User: The target is a bacterial H-type lectin domain protein: MQYVTPFTSAARTTTGNSGDLSNKQHRGLHLVIDATAATSTPSVVFTIQGKDPVSGQYYTILASAAITGVSTTVLRVYPALTAAANATANDVLPQTWRVLATHGNANSLTYSVSACLIN

The starting nanobody, numbered sequentially, is: EVQLVESGGGVVQPGGSLRLSCAASGSTYGIEVMYWYRQAAGIERELIATIWNNRPLAYVDSVKGRFTISRDNSENTMYLQMNSLRAEDTGLYYCAALDTNKGDDPDYWGQGTLVTVSS

Backbone model:
């Protein structure tokens, strides 16, 4: 079991990504989005993406619902899960992956994103 | 390559309505996020609305409840329905698009369509 932190806790107002993360030995991912403060009403979608090593293109594995305030949200990617929009994906976690945080407005959301890679 | 062309701007009285269109052409695959920005004279460009595929994600607080973003993916066209227009809504309106497979800043911009709200 491997623990990574795609985003350390910080107040953010613009779209960003974690950079590329490695997965050498695990099938899936238990990802926690911990939003601890908001100014007015932000709207942020967190997307787990894989990367094709040949083309360098990213592709979407699972996207959260829009997060608009203080909350804790869990996304799960693992083979044989029952897929559910914004919550679970029946998929493998690829060797190169990342998290994209898409901000829909300039309102601030304070969040961290942590992940446990699961066999 | 994606090209964006705005239309639907014009002169309207306070309290009136306009519908802006943004037609996308070219290689639109992977364009999951589209935006409307506006720029009043002497002010920096302001993000006003964001749409994720065909689902509105967020608005700036000053237009919430008055403006509605929508997208018809079959026609590759995004819209902004602007109701209850005010003098402060006057400005040049731009559409923009993000290819989430490539980066996290808008990759493509239109030339803008002018909206003037005056009595």
């Amino acid at each position: 079991m491997q623990y990574v932190t795609p985003f350390t806790s910080a107040a953010r107002t613009t779209t960003g990504n974690s950079g590329d993360l490695s997965n050498k030995q695990h099938r899936g991912l238990h990802l926690v989005i911990d939003a601890t403060a908001a100014t007015s009403t932000p709207s942020v979608v967190f997307t787990i993406q894989g990367k094709d090593p040949v083309s360098g293109q990213y592709y979407t594995i699972l996207a959260s619902a829009a997060i608009t305030g203080v909350s804790t949200t869990v996304l799960r990617v693992y083979p044989a899960l029952t897929a559910a929009a914004n919550a679970t994906a029946n998929d493998v976690l690829p060797q190169t992956w990342r998290v994209l945080a898409t901000h829909g407005n300039a309102n601030s959301l304070t969040y961290s994103v942590s992940a446990c890679l699961i066999n | 390559e994606v090209q964006l062309v705005e239309s639907g701007g014009g002169v309207v009285q306070p309290g009136g309505s306009l519908r802006l269109s943004c037609a996308a052409s070219g290689s639109t695959y992977g364009i999951e996020v589209m935006y409307w920005y506006r720029q009043a004279a002497g002010i920096e460009r302001e993000l006003i609305a964001t749409i994720w595929n065909n689902r509105p994600l967020a608005y700036v607080d000053s237009v919430k409840g008055r403006f509605t973003i929508s997208r018809d993916n079959s026609e590759n066209t995004m819209y902004l329905q602007m109701n209850s227009l005010r003098a402060e809504d006057t400005g040049l309106y731009y559409c923009a698009a993000l290819d989430t497979n490539k980066g996290d800043d808008p990759d493509y911009w239109g030339q803008g369509t002018l909206v003037t709200v005056s009595s």

Model: Every structure and outcome here is a computed prediction, with no experimental confirmation.

User: Is the predicted effect of R55K with D104S on affinity positive, negative, or null?

Model: Positive, so this becomes the parent sequence. In CDR3, D104 touches target G16 and hydrogen-bonds to target N17, whereas the smaller serine rests against target T15. In CDR2, R55K gives up a faint contact with target N86. Either mutation could be responsible.

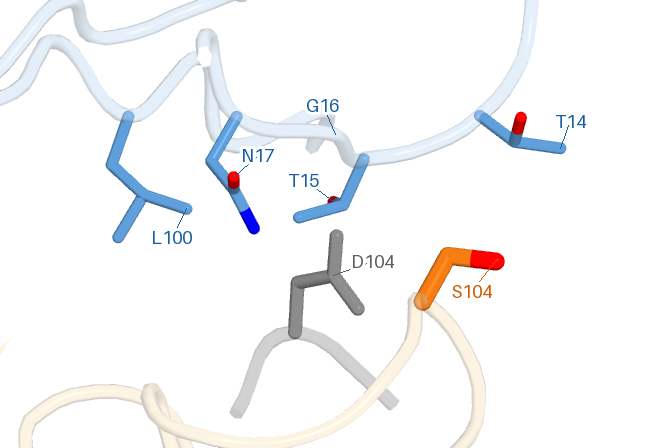
D104S, with the old side chain gray, the new one orange, and target residues including T15, G16 and N17 blue. Throughout, dashed lines are the polar contacts of just the one model drawn; the description keeps to bonds found in a majority of the models.

User: After Y29F and L57I, how well is the nanobody expected to bind?

Model: Probably less well than before. CDR1 position 29 stops grazing target Q57. In CDR2, I57 keeps the backbone hydrogen bond to target S43 and contact with V45, but trades target T102 and G104 for A66. Isoleucine's earlier branching may fit less well.

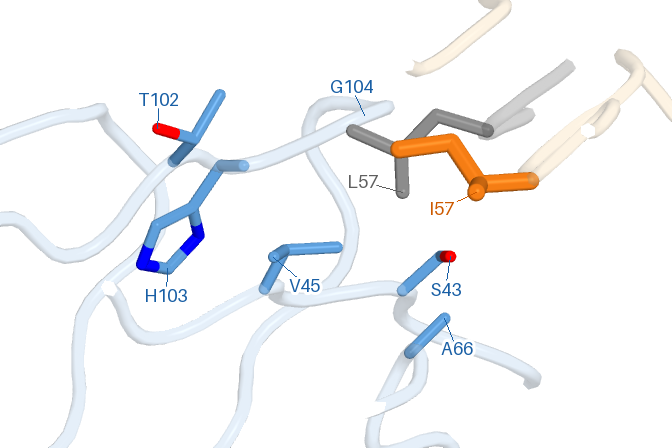
L57I among target S43, V45, A66, T102 and G104.

User: Choose one label for E32R with A58Y: beneficial, detrimental, or neutral.

Model: Strongly detrimental, by prediction. In the parent sequence, E32 hydrogen-bonds to target T60, and A58 lies against target G104 and N105. The variant cannot be placed reliably, so charge reversal and crowding are only possible causes.

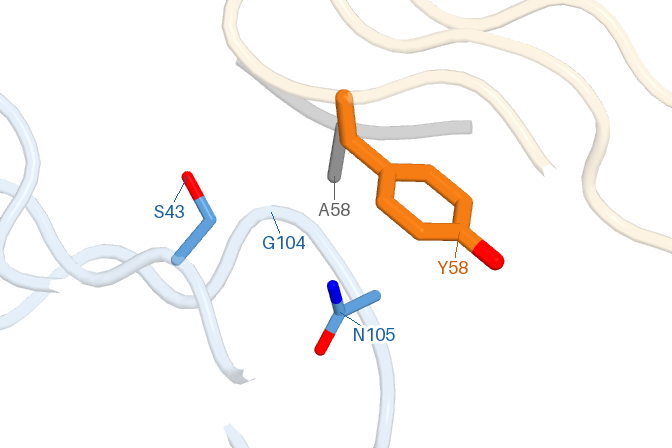
A58Y near target S43, G104 and N105.

User: Do Y29L and N101F compromise binding relative to the parent sequence?

Model: Yes, they are predicted to. L29 loses the light touch on target Q57, while F101 extends asparagine's contact with target Y58 to G56 and Q57. Broader contact need not mean a better fit.

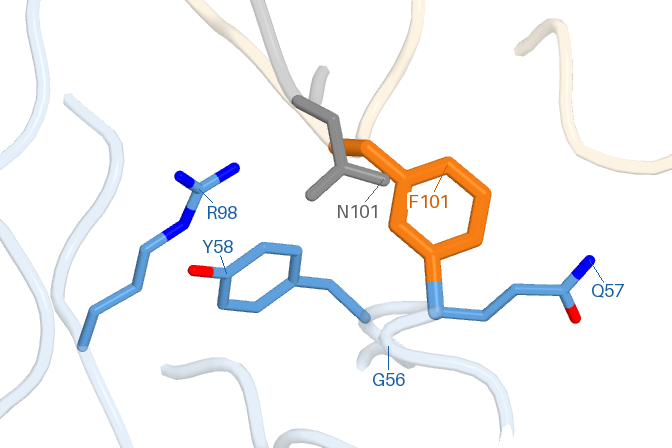
N101F beside target G56, Q57 and Y58.

User: Does W52L make a better or a worse binder?

Model: A far better predicted binder, and the new parent sequence. Before the change, W52 in CDR2 leans on target A63; leucine sits on target strand residues V45 and T102. Binder E32 switches its hydrogen bond from target T60 to Q49, the binder's T100 backbone switches from target R98 to N17, and binder L98 reaches target T15. A smaller hydrophobic side chain probably lets the surrounding loops settle better.

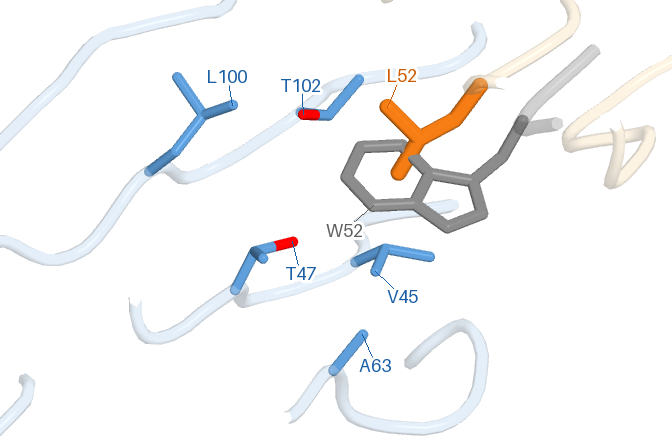
W52L with target V45, A63 and T102.

User: Is L52I with L57I a gain-of-affinity change?

Model: No, predicted affinity falls sharply. I52 still meets target V45 and T102, but I57 loses T102 and the nanobody shifts. Binder E32 and T100 return to their earlier partners, L98 leaves target T15, and N101 picks up target Q57. Branching next to the backbone may disturb the seating at either position.

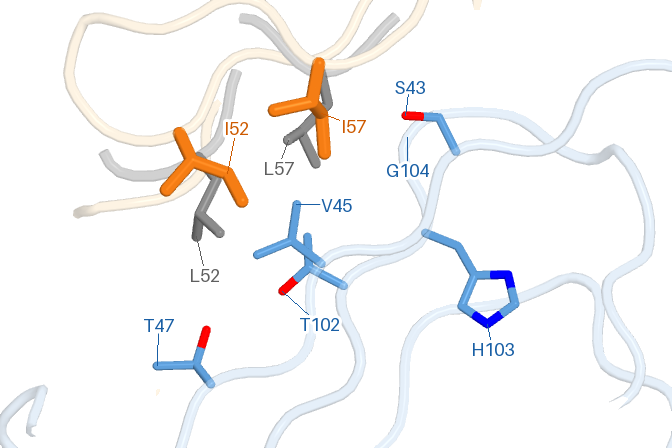
L52I and L57I near target S43, V45, T102 and G104.

User: Is the effect of E32F with L57Y positive, negative, or null?

Model: Strongly negative in the prediction, with no dependable binding geometry. Phenylalanine cannot reproduce E32's hydrogen bond to target Q49, and tyrosine may be too large for L57's place against target V45, T102 and G104.

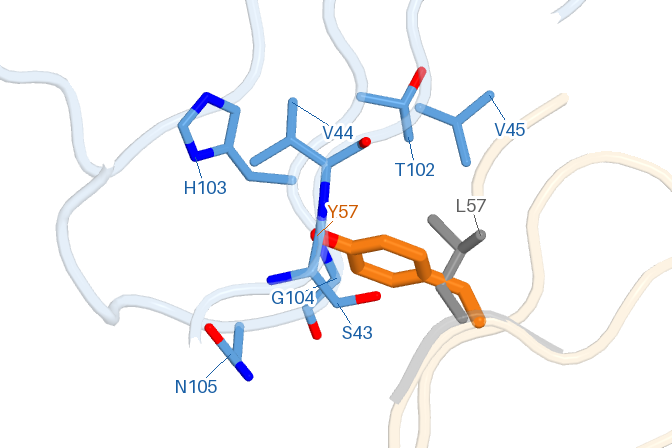
L57Y laid onto the earlier design's pose, near target V45, T102 and G104.

User: After Y29T and S104E, how well is it expected to bind?

Model: Probably less well. T29 keeps tyrosine's contact with target Q57. S104 rests on target T14 in the parent sequence, whereas glutamate only brushes T15, so a long, charged side chain may suit this loop poorly.

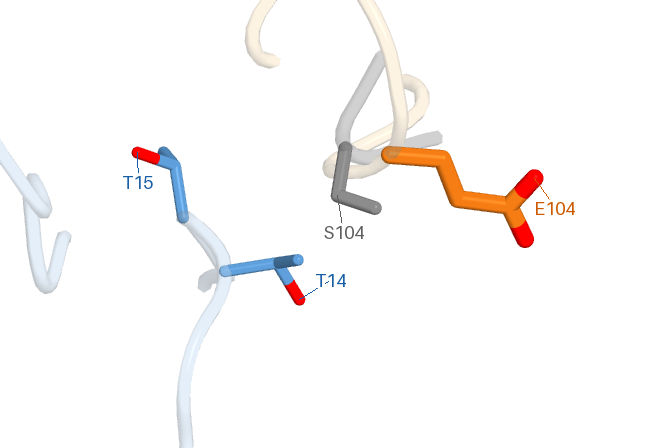
S104E beside target T14 and T15.

User: Is L98I with S104G beneficial, detrimental, or neutral?

Model: Beneficial, as modelled, and both enter the parent sequence. I98 retains leucine's contact with target T15. Binder G104 replaces serine's contact with target T14 with a backbone-to-backbone hydrogen bond to T15. Glycine's flexibility may allow that approach, though its contribution is not isolated.

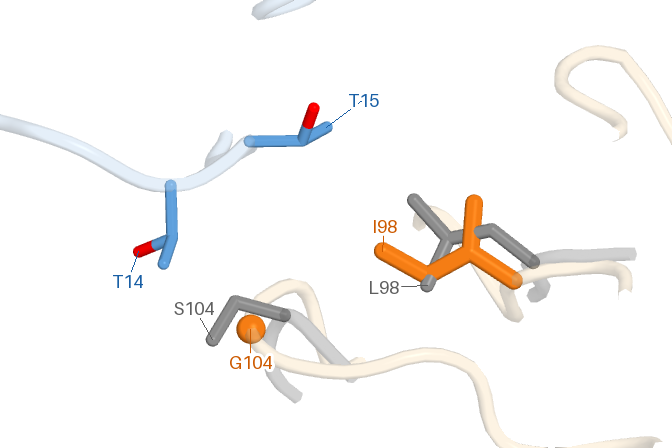
L98I and S104G with target T14 and T15.

User: Do N101D and G103Y compromise binding?

Model: Yes, predicted binding suffers greatly. N101's hydrogen bond to target R98 becomes a salt bridge, and binder T100 also bonds to that arginine. Y103 lies against target G16, which glycine only skims. These apparently favorable contacts do not explain the loss.

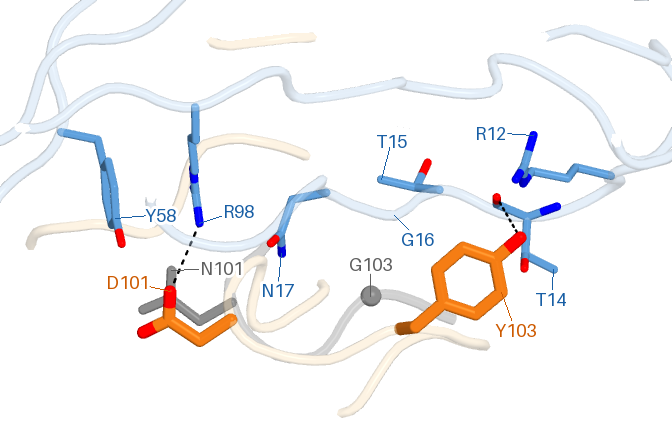
N101D and G103Y near target T15, G16 and R98.

User: Do T50N and A58Y make a better or a worse binder?

Model: A far worse one, by prediction. In the parent sequence, T50 and A58 both sit against target G104, with T50 hydrogen-bonding to its backbone. The variant's placement is uncertain, but such a close approach may leave little room for larger residues.

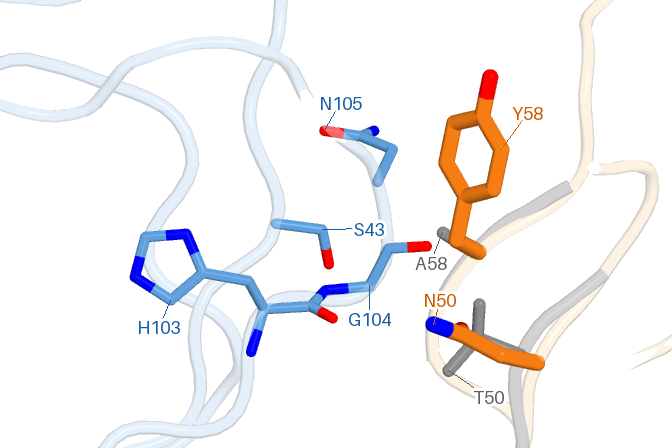
T50N and A58Y laid onto the earlier design's pose, near target G104 and N105.

User: Is T100D a gain-of-affinity mutation?

Model: No, it greatly reduces computed affinity. The backbone hydrogen bond to target N17 survives, but packing against target L100 disappears. Threonine's methyl group probably suits that hydrophobic neighbor better than a carboxylate does.

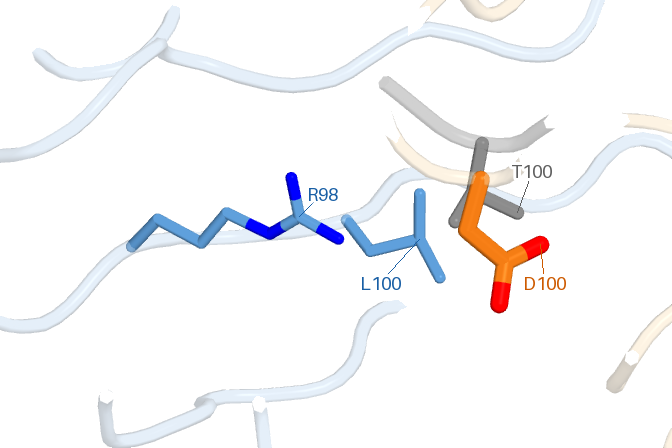
T100D beside target R98 and L100.

User: Is the effect of Y29F with N101F positive, negative, or null?

Model: The prediction is strongly negative and gives no trustworthy arrangement. In the parent sequence, Y29 rests on target Q57 and N101 hydrogen-bonds to target R98. Both mutations remove polar groups, which may matter here.

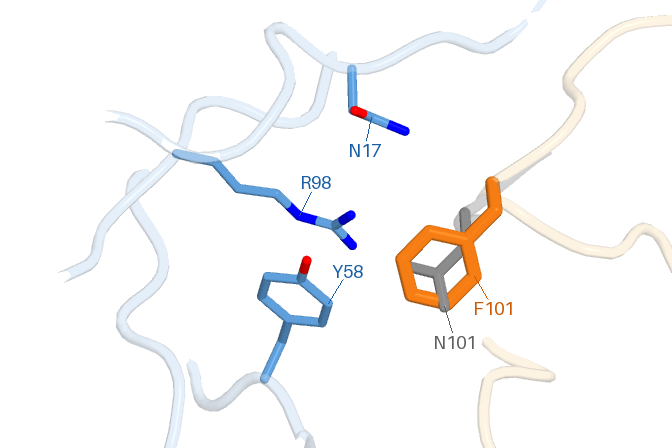
N101F near target N17, Y58 and R98.

User: After Y35F and D105N, how well is it expected to bind?

Model: Probably less well. Position 35 loses its glancing contact with target T15, position 105 still skims target T14, and framework L47 gains contact with target N105. These small changes offer no clear explanation.

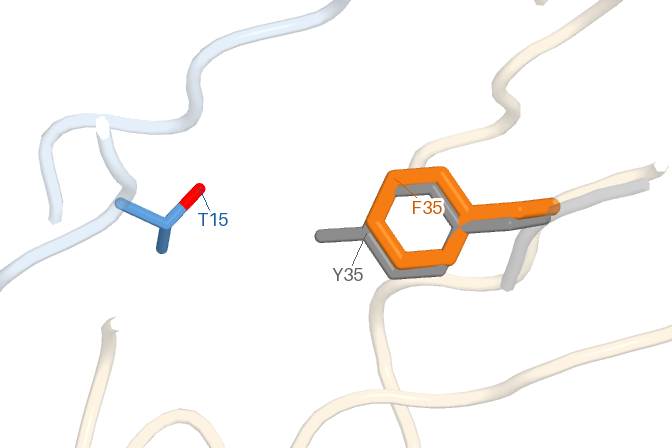
Y35F beside target T15.

User: Which label fits L52Y: beneficial, detrimental, or neutral?

Model: Detrimental, as modelled. Tyrosine keeps target V45 and T102, adds L100 and hydrogen-bonds to T47, so contacts alone do not explain it. Since tryptophan also trails leucine, aromatic bulk may be unwelcome here.

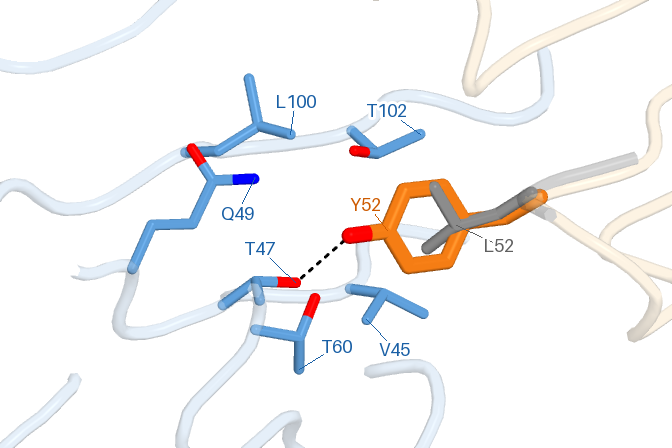
L52Y among target V45, T47, L100 and T102.

User: Do I98Q and G104N compromise binding relative to the parent sequence?

Model: Yes, severely in the prediction. Q98 only grazes target T15, and N104 loses glycine's backbone bond to it, merely brushing that loop. Binder E32, L52 and T100 also lose target Q49, T102 and N17, respectively, while T100's backbone returns to target R98. Loosening CDR3 may unsettle the wider interface.

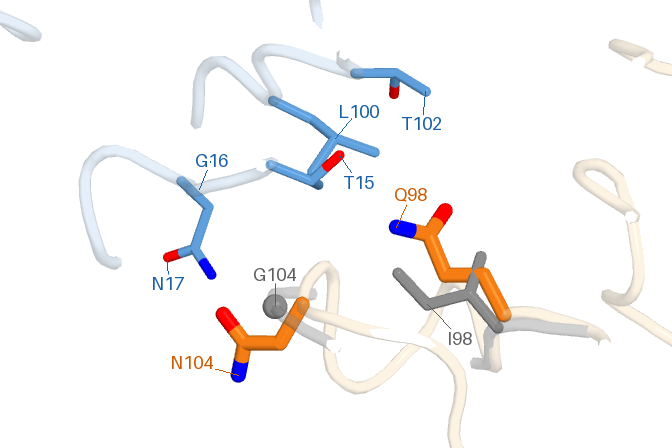
I98Q and G104N near target T15, G16 and N17, with the old binder laid onto the new pose.

User: Do Y35R and L57D make a better or a worse binder?

Model: A far worse predicted binder, with no reliable docking. Arginine replaces a tyrosine that lightly touches target T15, and aspartate replaces a leucine nestled against target V45, T102 and G104. Burying a charge there would probably be costly.

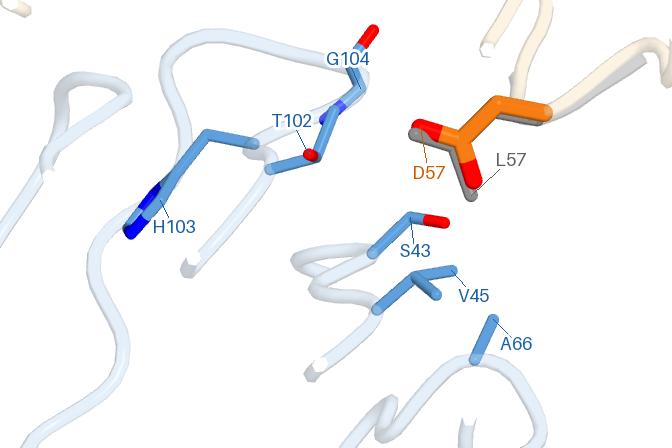
L57D near target S43, V45, T102 and G104.

User: Which design ranks best overall, and what does this target want?

Model: The best carries W52L, R55K, L98I and D104G, and its predicted binding is far better than the start's: EVQLVESGGGVVQPGGSLRLSCAASGSTYGIEVMYWYRQAAGIERELIATILNNKPLAYVDSVKGRFTISRDNSENTMYLQMNSLRAEDTGLYYCAAIDTNKGGDPDYWGQGTLVTVSS

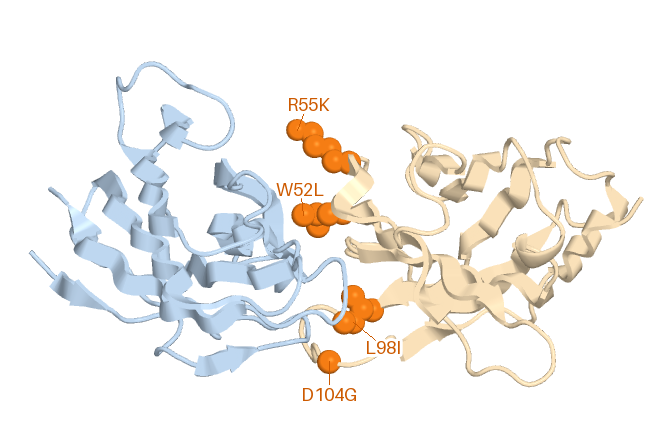
The final complex, with the target pale blue, the binder pale orange, and side chains that differ from the start as orange spheres.

In CDR2, the predictions favor leucines at 52 and 57 against target V45 and T102, with the backbone of 57 bonded to target S43. The compact T50 and A58 suit the approach to target G104.

In CDR3, they favor I98 and a flexible G104 against target T15, T100 linking target N17 and L100, and a neutral, polar N101 bonded to target R98. In CDR1, Y29 and V33 rest on target Q57 and T102, while E32 hydrogen-bonds to target Q49.

The clearest things to avoid are aromatics at binder position 52 and aspartate at 100. Paired mutations also argue, less directly, against replacing L57, adding bulk at 58, or putting larger polar residues at 98 and 104.